The starting design was a 122-residue nanobody, modelled against a Streptomyces sulfotransferase domain-containing protein with both its CDR loops and its framework on the target's surface.

Target sequence: MLFLDRFRELAGDLGRSPRLTPHRAIEEWSEFVDDCTEGYEGTLFEYWDDVSIRSFLQRVIDDSVVRETPELEWFKSEIHRADEKFANLLDQGFEMKGGRGWWERKIPRIAGREMAENVKEQYGYEVDVI

Starting nanobody: QVQLQESGGGLVQPGGSLRLSCAASGFTISSYWMYWVRQAPEKGLEWVSTIDPKTGTTYYKDSVKGRFTVSRDNAKNTLYLQMNSLKPEDAAQYYCARSKDPIPLIYNLDYRGQGTQVTVSS

In silico complex, binder last:
């Protein structure tokens, strides 16, 4: 009860749908990671928009009220499962300046054509194209 | 003081057009990554379009490509979003926003206006 109520408050405050659930948010992160394993099909800007669900999840993990709830350990455990998969996809030769979490500092080593073109244009870096 | 003021929203029929404006003060829009984002009732913020300050290159979310055009008038320090062939799913509060760097995460945008409402009757 406390965890779910606080989660929904944070979702609304941080620009997510106030109807978003913890389970659905974790699924969104996991689905995005799966998309990246096959080469992300959208633009770099759509990529950053999609990865932002993980930044939201971190705000929930770090919230002082949430940190006092018994659900925190389940929540972290589910997220970290997808985190491990995503971390294994990341290019080790590139790092963003200013990224706050590790998911914001690196990009996958393989991307779809559109994203790869954007990465070259924006960062002067080449990743592998699917 | 940095300020962004959106205008030009309103009620349109499906298939109609609107042109949104974002008047900026306190900074030069051609020096920053500029964004349009939107939020429908009970939905999250959604990226719509971006213009690169250096090249003027524009980028769009897939669902609006071919229908929306972002542009700027540097003399008026104003960003525009021309919206054509509007659909009910385009109804939202539209915001312009600024970023210091090319990572367009909604949590990293440093300024956002108060928004302007677009309503599409269906």
């Amino acid at each position: 009860m406390l965890f779910l109520d606080r989660f929904r408050e944070l979702a609304g405050d941080l620009g997510r749908s106030p109807r978003l659930t913890p389970h659905r948010a974790i699924e969104e992160w996991s689905e995005f990671v799966d998309d990246c394993t096959e080469g992300y099909e959208g633009t770099l800007f759509e990529y950053w928009d999609d990865v932002s669900i993980r930044s939201f999840l971190q705000r929930v993990i770090d919230d002082s009220v949430v940190r006092e709830t018994p659900e925190l350990e389940w929540f972290k455990s589910e997220i970290h499962r997808a985190d491990e998969k995503f971390a294994n996809l990341l290019d080790q030769g590139f790092e963003m300046k200013g990224g706050r979490g590790w998911w914001e500092r690196k990009i996958p080593r393989i991307a779809g054509r559109e994203m790869a073109e954007n990465v070259k244009e924006q960062y002067g870096y080449e990743v592998d194209v699917i | 003081q940095v300020q962004l003021q959106e205008s030009g929203g309103g009620l349109v029929q499906p298939g109609g057009s609107l042109r949104l404006s974002c008047a900026a003060s306190g900074f030069t829009i051609s020096s920053y990554w500029m964004y349009w984002v939107r939020q429908a009732p009970e939905k999250g913020l959604e990226w719509v379009s971006t213009i690169d300050p250096k090249t003027g290159t524009t980028y769009y979310k897939d669902s609006v490509k071919g229908r929306f055009t972002v542009s700027r008038d540097n003399a008026k320090n104003t960003l525009y979003l021309q919206m054509n062939s509007l659909k009910p799913e385009d109804a939202a509060q539209y915001y312009c926003a600024r970023s210091k760097d090319p990572i367009p995460l909604i949590y990293n945008l440093d300024y956002r206006g108060q928004g302007t409402q677009v309503t599409v009757s269906s």

Numbering runs sequentially along each chain, with no antibody scheme. The binder's W33, W47, T50, Y59 and P104 gathered around F45, on a target helix. CDR3 covered the target's neighbouring W48, while framework residues E42 and L45 held the target loop from G15 to R19. All structures and outcomes here come from computation, not from experiment.

## Round 1: Y107→Q

In CDR3, Y107 rested against the target's S55. For the Y107→Q variant, we'd expect weaker binding than the starting design's. The glutamine only grazed target R16 and S52, suggesting that it filled this spot less well than the ring had.

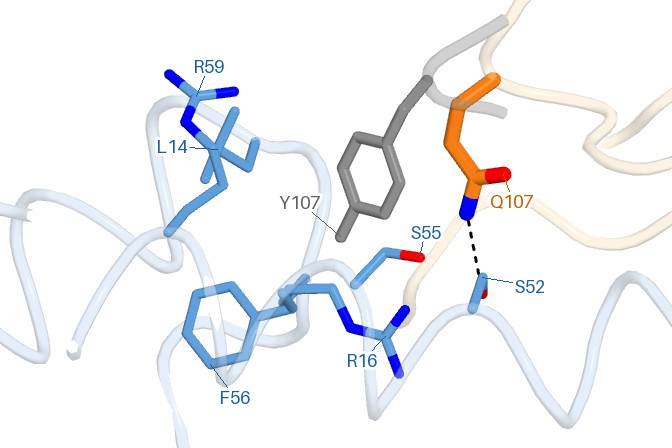
Y107→Q, with the old side chain in gray, the new one in orange, and target residues including R16, S52 and S55 in blue. Only one of the repeated predictions is pictured each time, with dashes for its possible hydrogen bonds; the description keeps to bonds found in a majority of the models.

## Round 2: L105→S

L105, also in CDR3, lay against target W48, S52 and E104. Following L105→S, the complex was predicted to be more stable, and this became the working design. Serine hardly reached those residues, but the binder's Y107 gained contact with target R16. A smaller side chain may have let the loop settle differently.

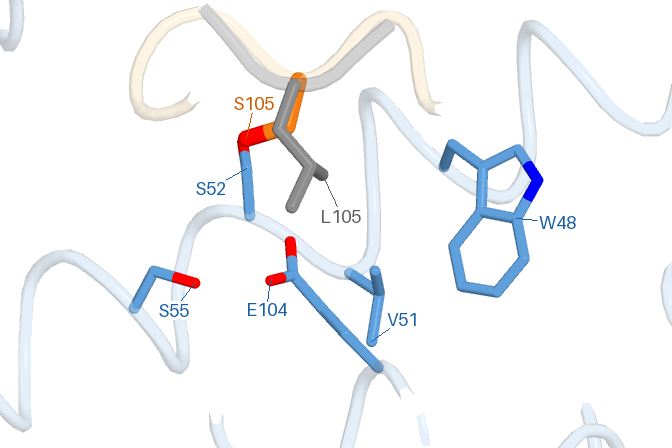
L105→S beside target W48, S52 and E104.

## Round 3: Y59→Q/I106→N

Y59 in CDR2 touched target F45 and hydrogen-bonded to E121 and Q122, while I106 in CDR3 brushed target D49 and S52. The pair of mutations sharply reduced predicted affinity. Q59 still met F45 but made neither hydrogen bond, and N106 had no lasting contact. The missing bonds are a likely cause, though either mutation could have contributed.

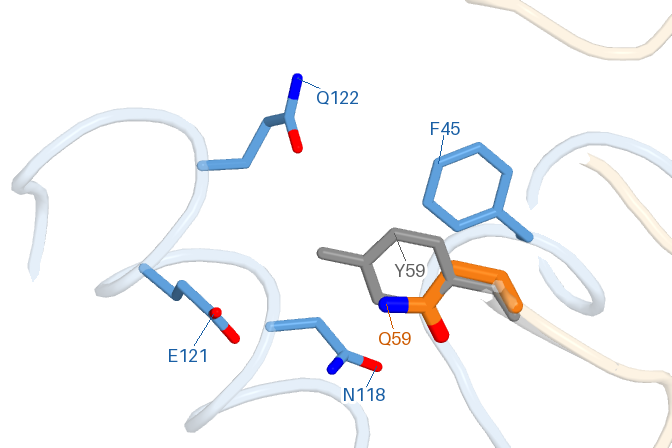
Y59→Q among target F45, N118, E121 and Q122.

## Round 4: Y59→V/Y107→R

Y59 changed again, this time with Y107, which now hydrogen-bonded to target R16 and the L14 backbone and lay against S52, S55 and F56. With both mutations introduced, binding was expected to weaken. V59 touched target T43 and F45 but offered no hydrogen bonds. R107 formed a salt bridge with target D49, a gain perhaps offset by the target's positively charged R16 nearby.

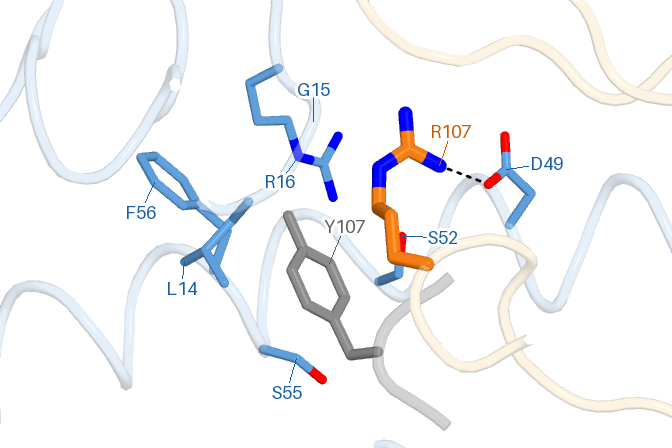
Y107→R with target residues including R16 and D49.

## Round 5: Y59→D/P104→F

Y59 and CDR3's P104 both flanked target F45, and the proline also met W48. With Y59→D/P104→F in place, the modelled binder plausibly bound much worse. D59 lost the hydrogen bonds, and F104 lay against target D49 instead. Aspartate is short and acidic, probably a poor partner for the target's E121.

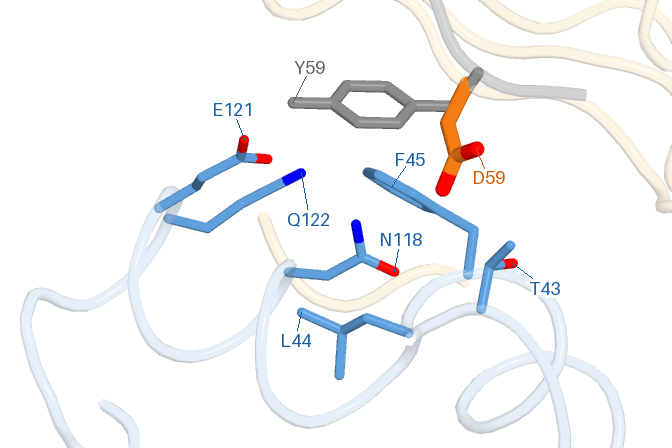
Y59→D near target F45, E121 and Q122.

## Round 6: Y59→E/I103→L

Here a longer acid replaced Y59, and leucine replaced I103, which contacted target W48, M96 and E104 from CDR3. In the prediction, this variant seemed to bind far less strongly than the working design. L103 retained W48 and M96, while E59 made no hydrogen bond to target E121 or Q122. Extra length apparently did not let an acid stand in for tyrosine.

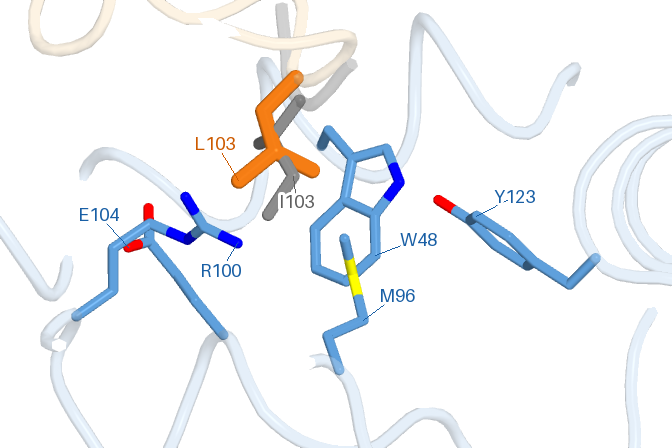
I103→L beside target W48, M96 and E104.

## Round 7: Y59→Q/Y107→D

These mutations removed the tyrosines bonded to target E121 and Q122 on one side, and L14 and R16 on the other. For this variant, we'd expect binding to be much weaker than the working design's. Q59 managed a bond to Q122 but not E121, and D107 only skimmed its surroundings. Both patches had probably loosened.

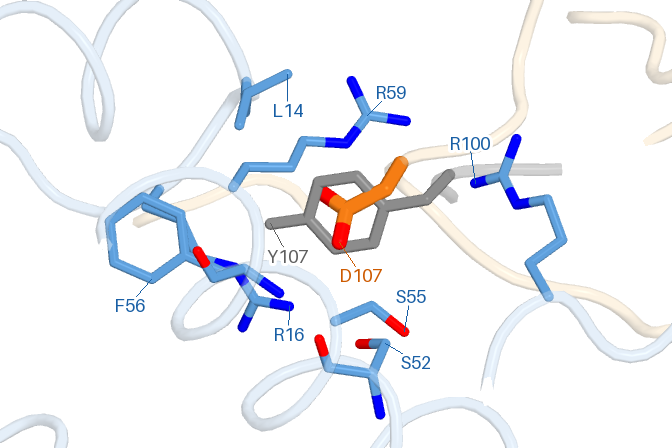
Y107→D among target L14, R16, S52 and F56.

## Round 8: D52→G/S105→A

The binder's D52, in CDR2, just reached target Q122, and S105 lightly touched target W48, S52 and E104. Following D52→G/S105→A, the computed complex was far less stable. The variant could not be placed reliably, and such light original contacts do not explain the loss.

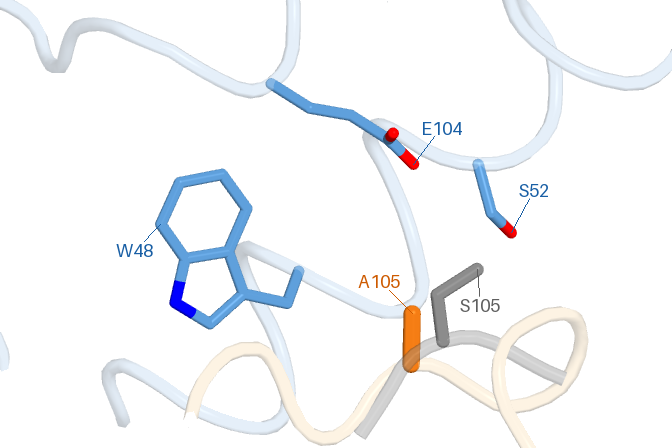
S105→A with target W48, S52 and E104.

## Round 9: P104→T/Y107→R

P104 sat against target F45 and W48, while Y107 spanned the patch around target R16 and S55. The double mutation greatly reduced predicted affinity. No dependable binding pose emerged, so any explanation is tentative, but losing both a rigid proline and an aromatic ring may have unsettled CDR3.

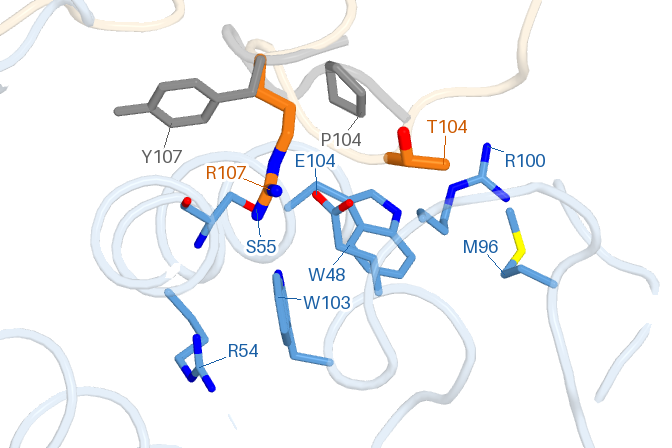
P104→T/Y107→R laid onto the earlier design's pose, near target W48, S55, R100 and E104.

## Round 10: D101→L/Y107→F

D101 in CDR3 made a salt bridge with target R100, and Y107 hydrogen-bonded to target L14 and R16. With leucine and phenylalanine introduced, binding was expected to stay about the same, and the pair was not kept. L101 touched target G98, F107 lay against target L14, S55, F56 and R59, and the binder's N108 gained a hydrogen bond to target E104. The new contacts may have balanced the lost ones.

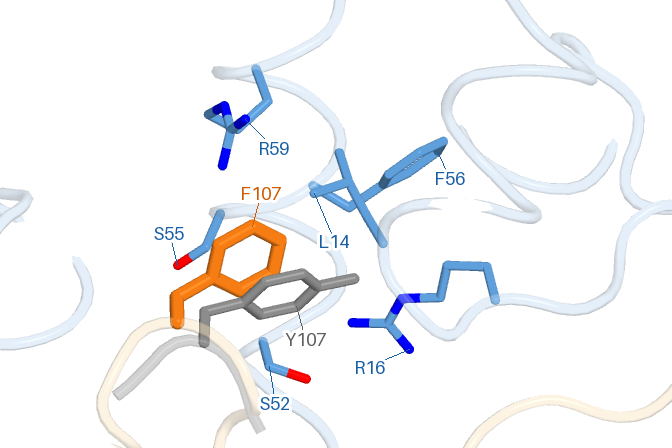
Y107→F among target L14, S55, F56 and R59.

## Round 11: I103→G/P104→A

I103 and P104 together covered target F45, W48, M96 and E104. With I103→G/P104→A in place, the modelled binder plausibly bound better, and both mutations joined the working design. The smaller residues made only glancing contacts, but the binder's I106 now pressed against target D49 and formed a backbone hydrogen bond with it. Trimming the loop may have freed it to reseat, despite some contacts lost elsewhere.

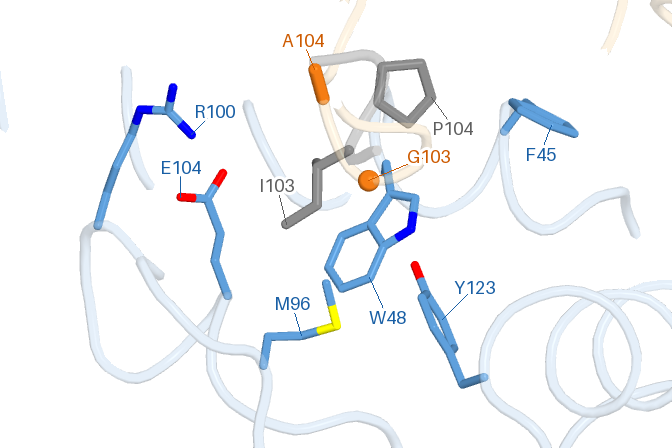
I103→G/P104→A beside target F45, W48, M96 and Y123.

## Round 12: P102→A/S105→L/Y107→G

Along CDR3, P102 grazed target F45, W48 and Q122, S105 grazed W48, D49 and S52, and Y107 leaned on G15 and R16. The triple variant seemed, by prediction, to bind far less strongly than the working design. It had no trustworthy pose. Restoring bulk at 105 and removing the ring at 107 are both possible causes.

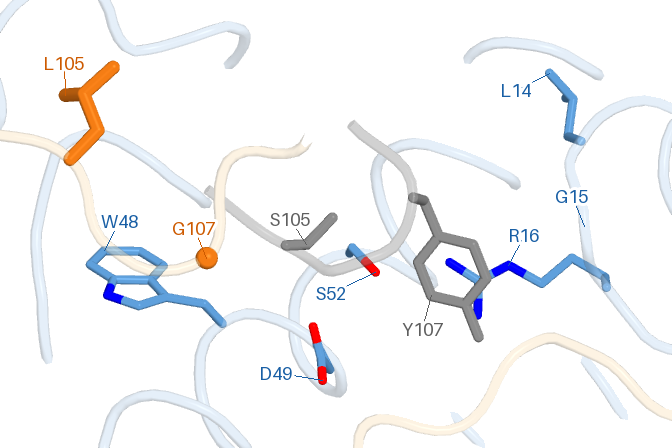
S105→L/Y107→G laid onto the earlier design's pose, near target G15, R16, W48 and D49.

## Round 13: W33→Y/P102→A/G103→Q

W33 in CDR1 rested on target F45 and Q122, while P102 and G103 made faint contacts around target W48. Together, the mutations enhanced predicted affinity and were carried forward.

Y33 added a hydrogen bond to target Q122. A102 tucked against target F45 and Q122, with a backbone hydrogen bond to W48. Q103 lay along target W48 and M96 and bonded to the backbone of E104. The binder's D52 and T57 also gained bonds to target Q122 and E121, respectively. This richer polar network probably helped, though no single mutation can take the credit.

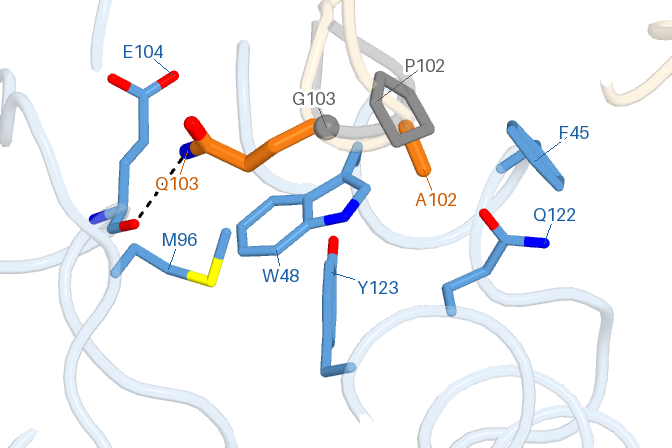
P102→A/G103→Q among target F45, W48, M96, E104 and Q122.

## Round 14: Y33→F/N108→F

Y33 touched target F45 and hydrogen-bonded to Q122, whereas N108 in CDR3 had no consistent partner. With phenylalanine at both positions, binding was expected to weaken greatly. F33 still touched Q122 but lost the bond and the F45 contact, and F108 met target E104. Hydrogen bonds from the binder's T57, Q103 and S105 also disappeared. The missing hydroxyl, the added ring or both may have disturbed the network.

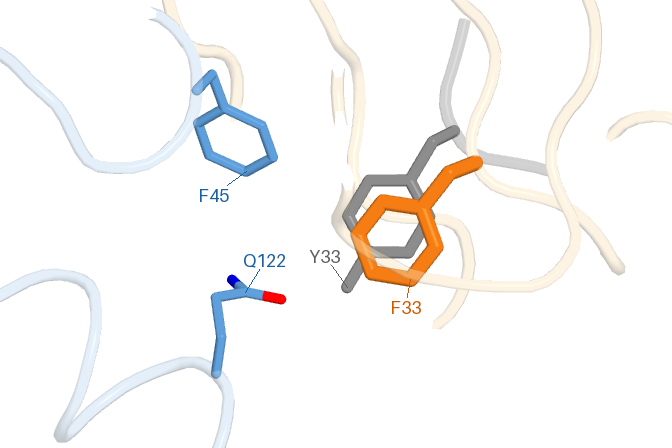
Y33→F beside target F45 and Q122.

## Round 15: Y59→A/A102→L

Y59 still bonded to target E121 and Q122, and A102 sat among target F45, W48 and Q122. Following Y59→A/A102→L, the complex was predicted to be much less stable. A59 kept only F45. L102 reached target L44, but the binder's Y33 and Y35 came away from F45. Crowding by leucine may have compounded the loss of tyrosine's bonds.

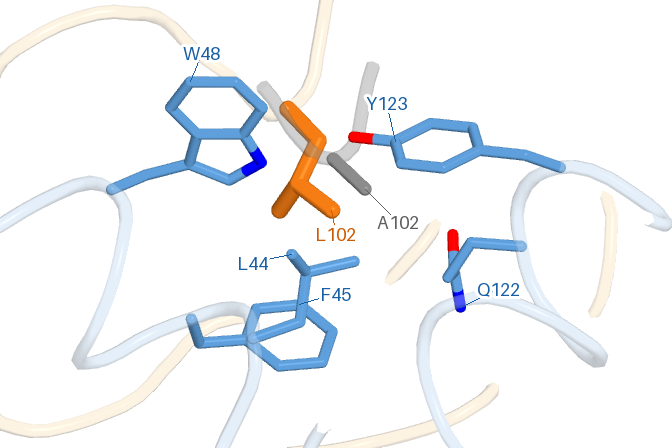
A102→L among target L44, F45, W48 and Q122.

## Round 16: T50→Y/Y107→W

T50 in CDR2 abutted target F45, and Y107 lay on target G15 and R16. Enlarging both cut predicted affinity steeply. The model found no convincing pose, so contacts cannot explain the drop, although a tyrosine at 50 might simply have lacked room beside F45.

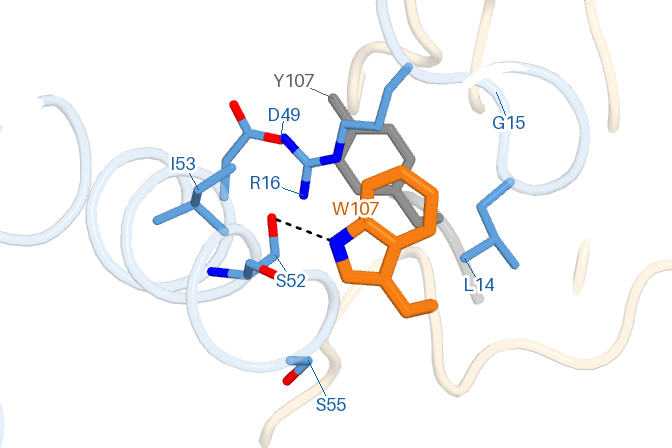
Y107→W near target G15, R16, D49 and S52.

## Round 17: D52→N/I106→A

The binder's D52 hydrogen-bonded to target Q122, and I106 leaned on target D49. With D52→N/I106→A in place, the modelled binder plausibly bound better, making this the working design. N52 kept the Q122 bond, and both A106 and the binder's W47 made backbone hydrogen bonds with D49. Framework Q39 gained a bond to the target's G15 backbone. Removing a charge near the target's acidic E121, or bulk beside D49, may have allowed a closer fit.

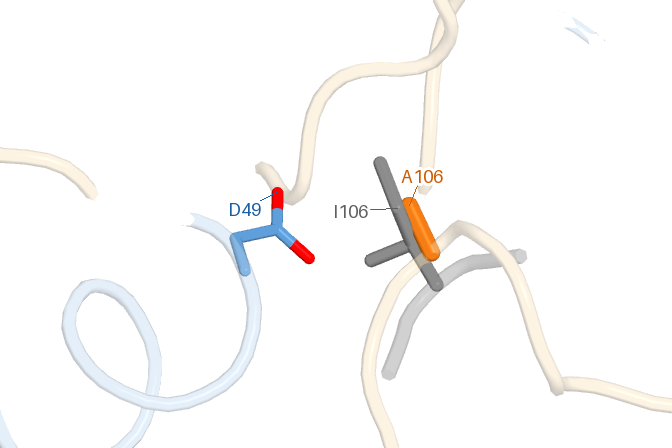
I106→A beside target D49.

## Round 18: T50→I/A104→M/S105→N

T50 contacted target F45, A104 brushed W48, and S105 now rested on W48 and D49. This variant appeared in the prediction to bind far less strongly than the working design. I50 and the binder's Y35 both lost F45, M104 still only brushed W48, and N105 lay against target D49 and S52. The new bonds from binder Q39 and W47 vanished too, suggesting that the larger side chains spoiled the fit.

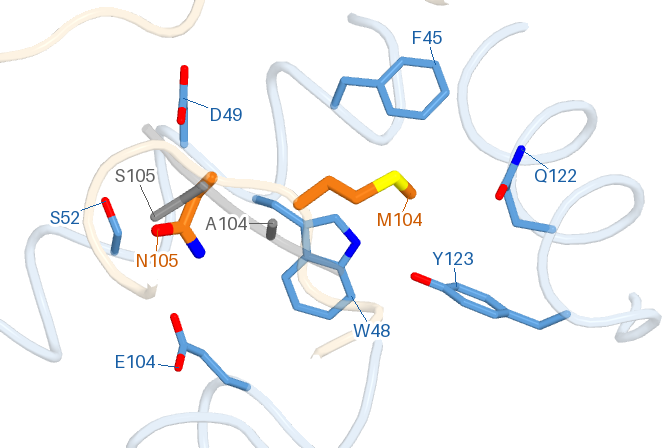
A104→M/S105→N near target F45, W48, D49 and S52.

## What this target wants

The best design came from round 17, with a confidently modelled interface and much better predicted binding than the start. Its net changes were W33→Y/D52→N/P102→A/I103→Q/P104→A/L105→S/I106→A.

Final nanobody: QVQLQESGGGLVQPGGSLRLSCAASGFTISSYYMYWVRQAPEKGLEWVSTINPKTGTTYYKDSVKGRFTVSRDNAKNTLYLQMNSLKPEDAAQYYCARSKDAQASAYNLDYRGQGTQVTVSS

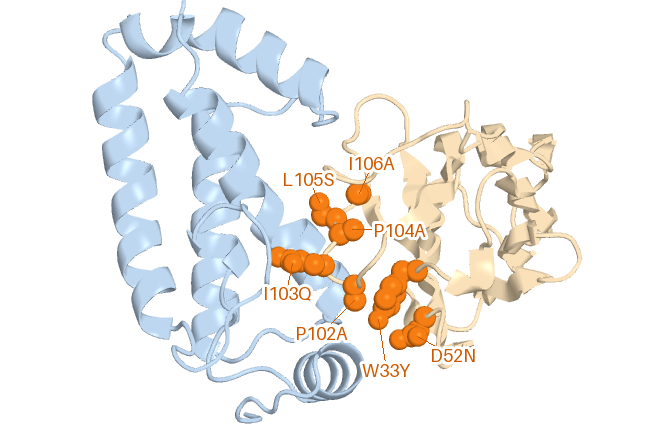
The whole final complex, with the target in pale blue, the binder in pale orange and side chains that differ from the start as orange spheres.

The predictions favor a binder that surrounds target F45 and offers hydrogen bonds to E121 and Q122. Binder Y35, W47, T50, Y59 and A102 supplied the packing, while Y33, N52 and Y59 supplied uncharged polar groups. The framework, never mutated here, held the target's G15 to R19 loop through Q39, E42 and L45, and paired K65 with target E114.

In CDR3, the predictions favor small residues at 102 and 104 to 106, which seem to let the backbone approach target W48 and D49. They also favor glutamine at 103, lying along target W48 and M96, and a tyrosine-sized ring at 107, where phenylalanine was tolerated in one pairing.

The clearest thing to avoid is replacing Y59. Every variant that did so lost its bond to target E121 and was predicted to bind worse, though each carried a second mutation. Removing the ring at 107 also fared poorly, as did combinations that added bulk at 50, 102, 104 or 105, or that removed the hydroxyl at 33.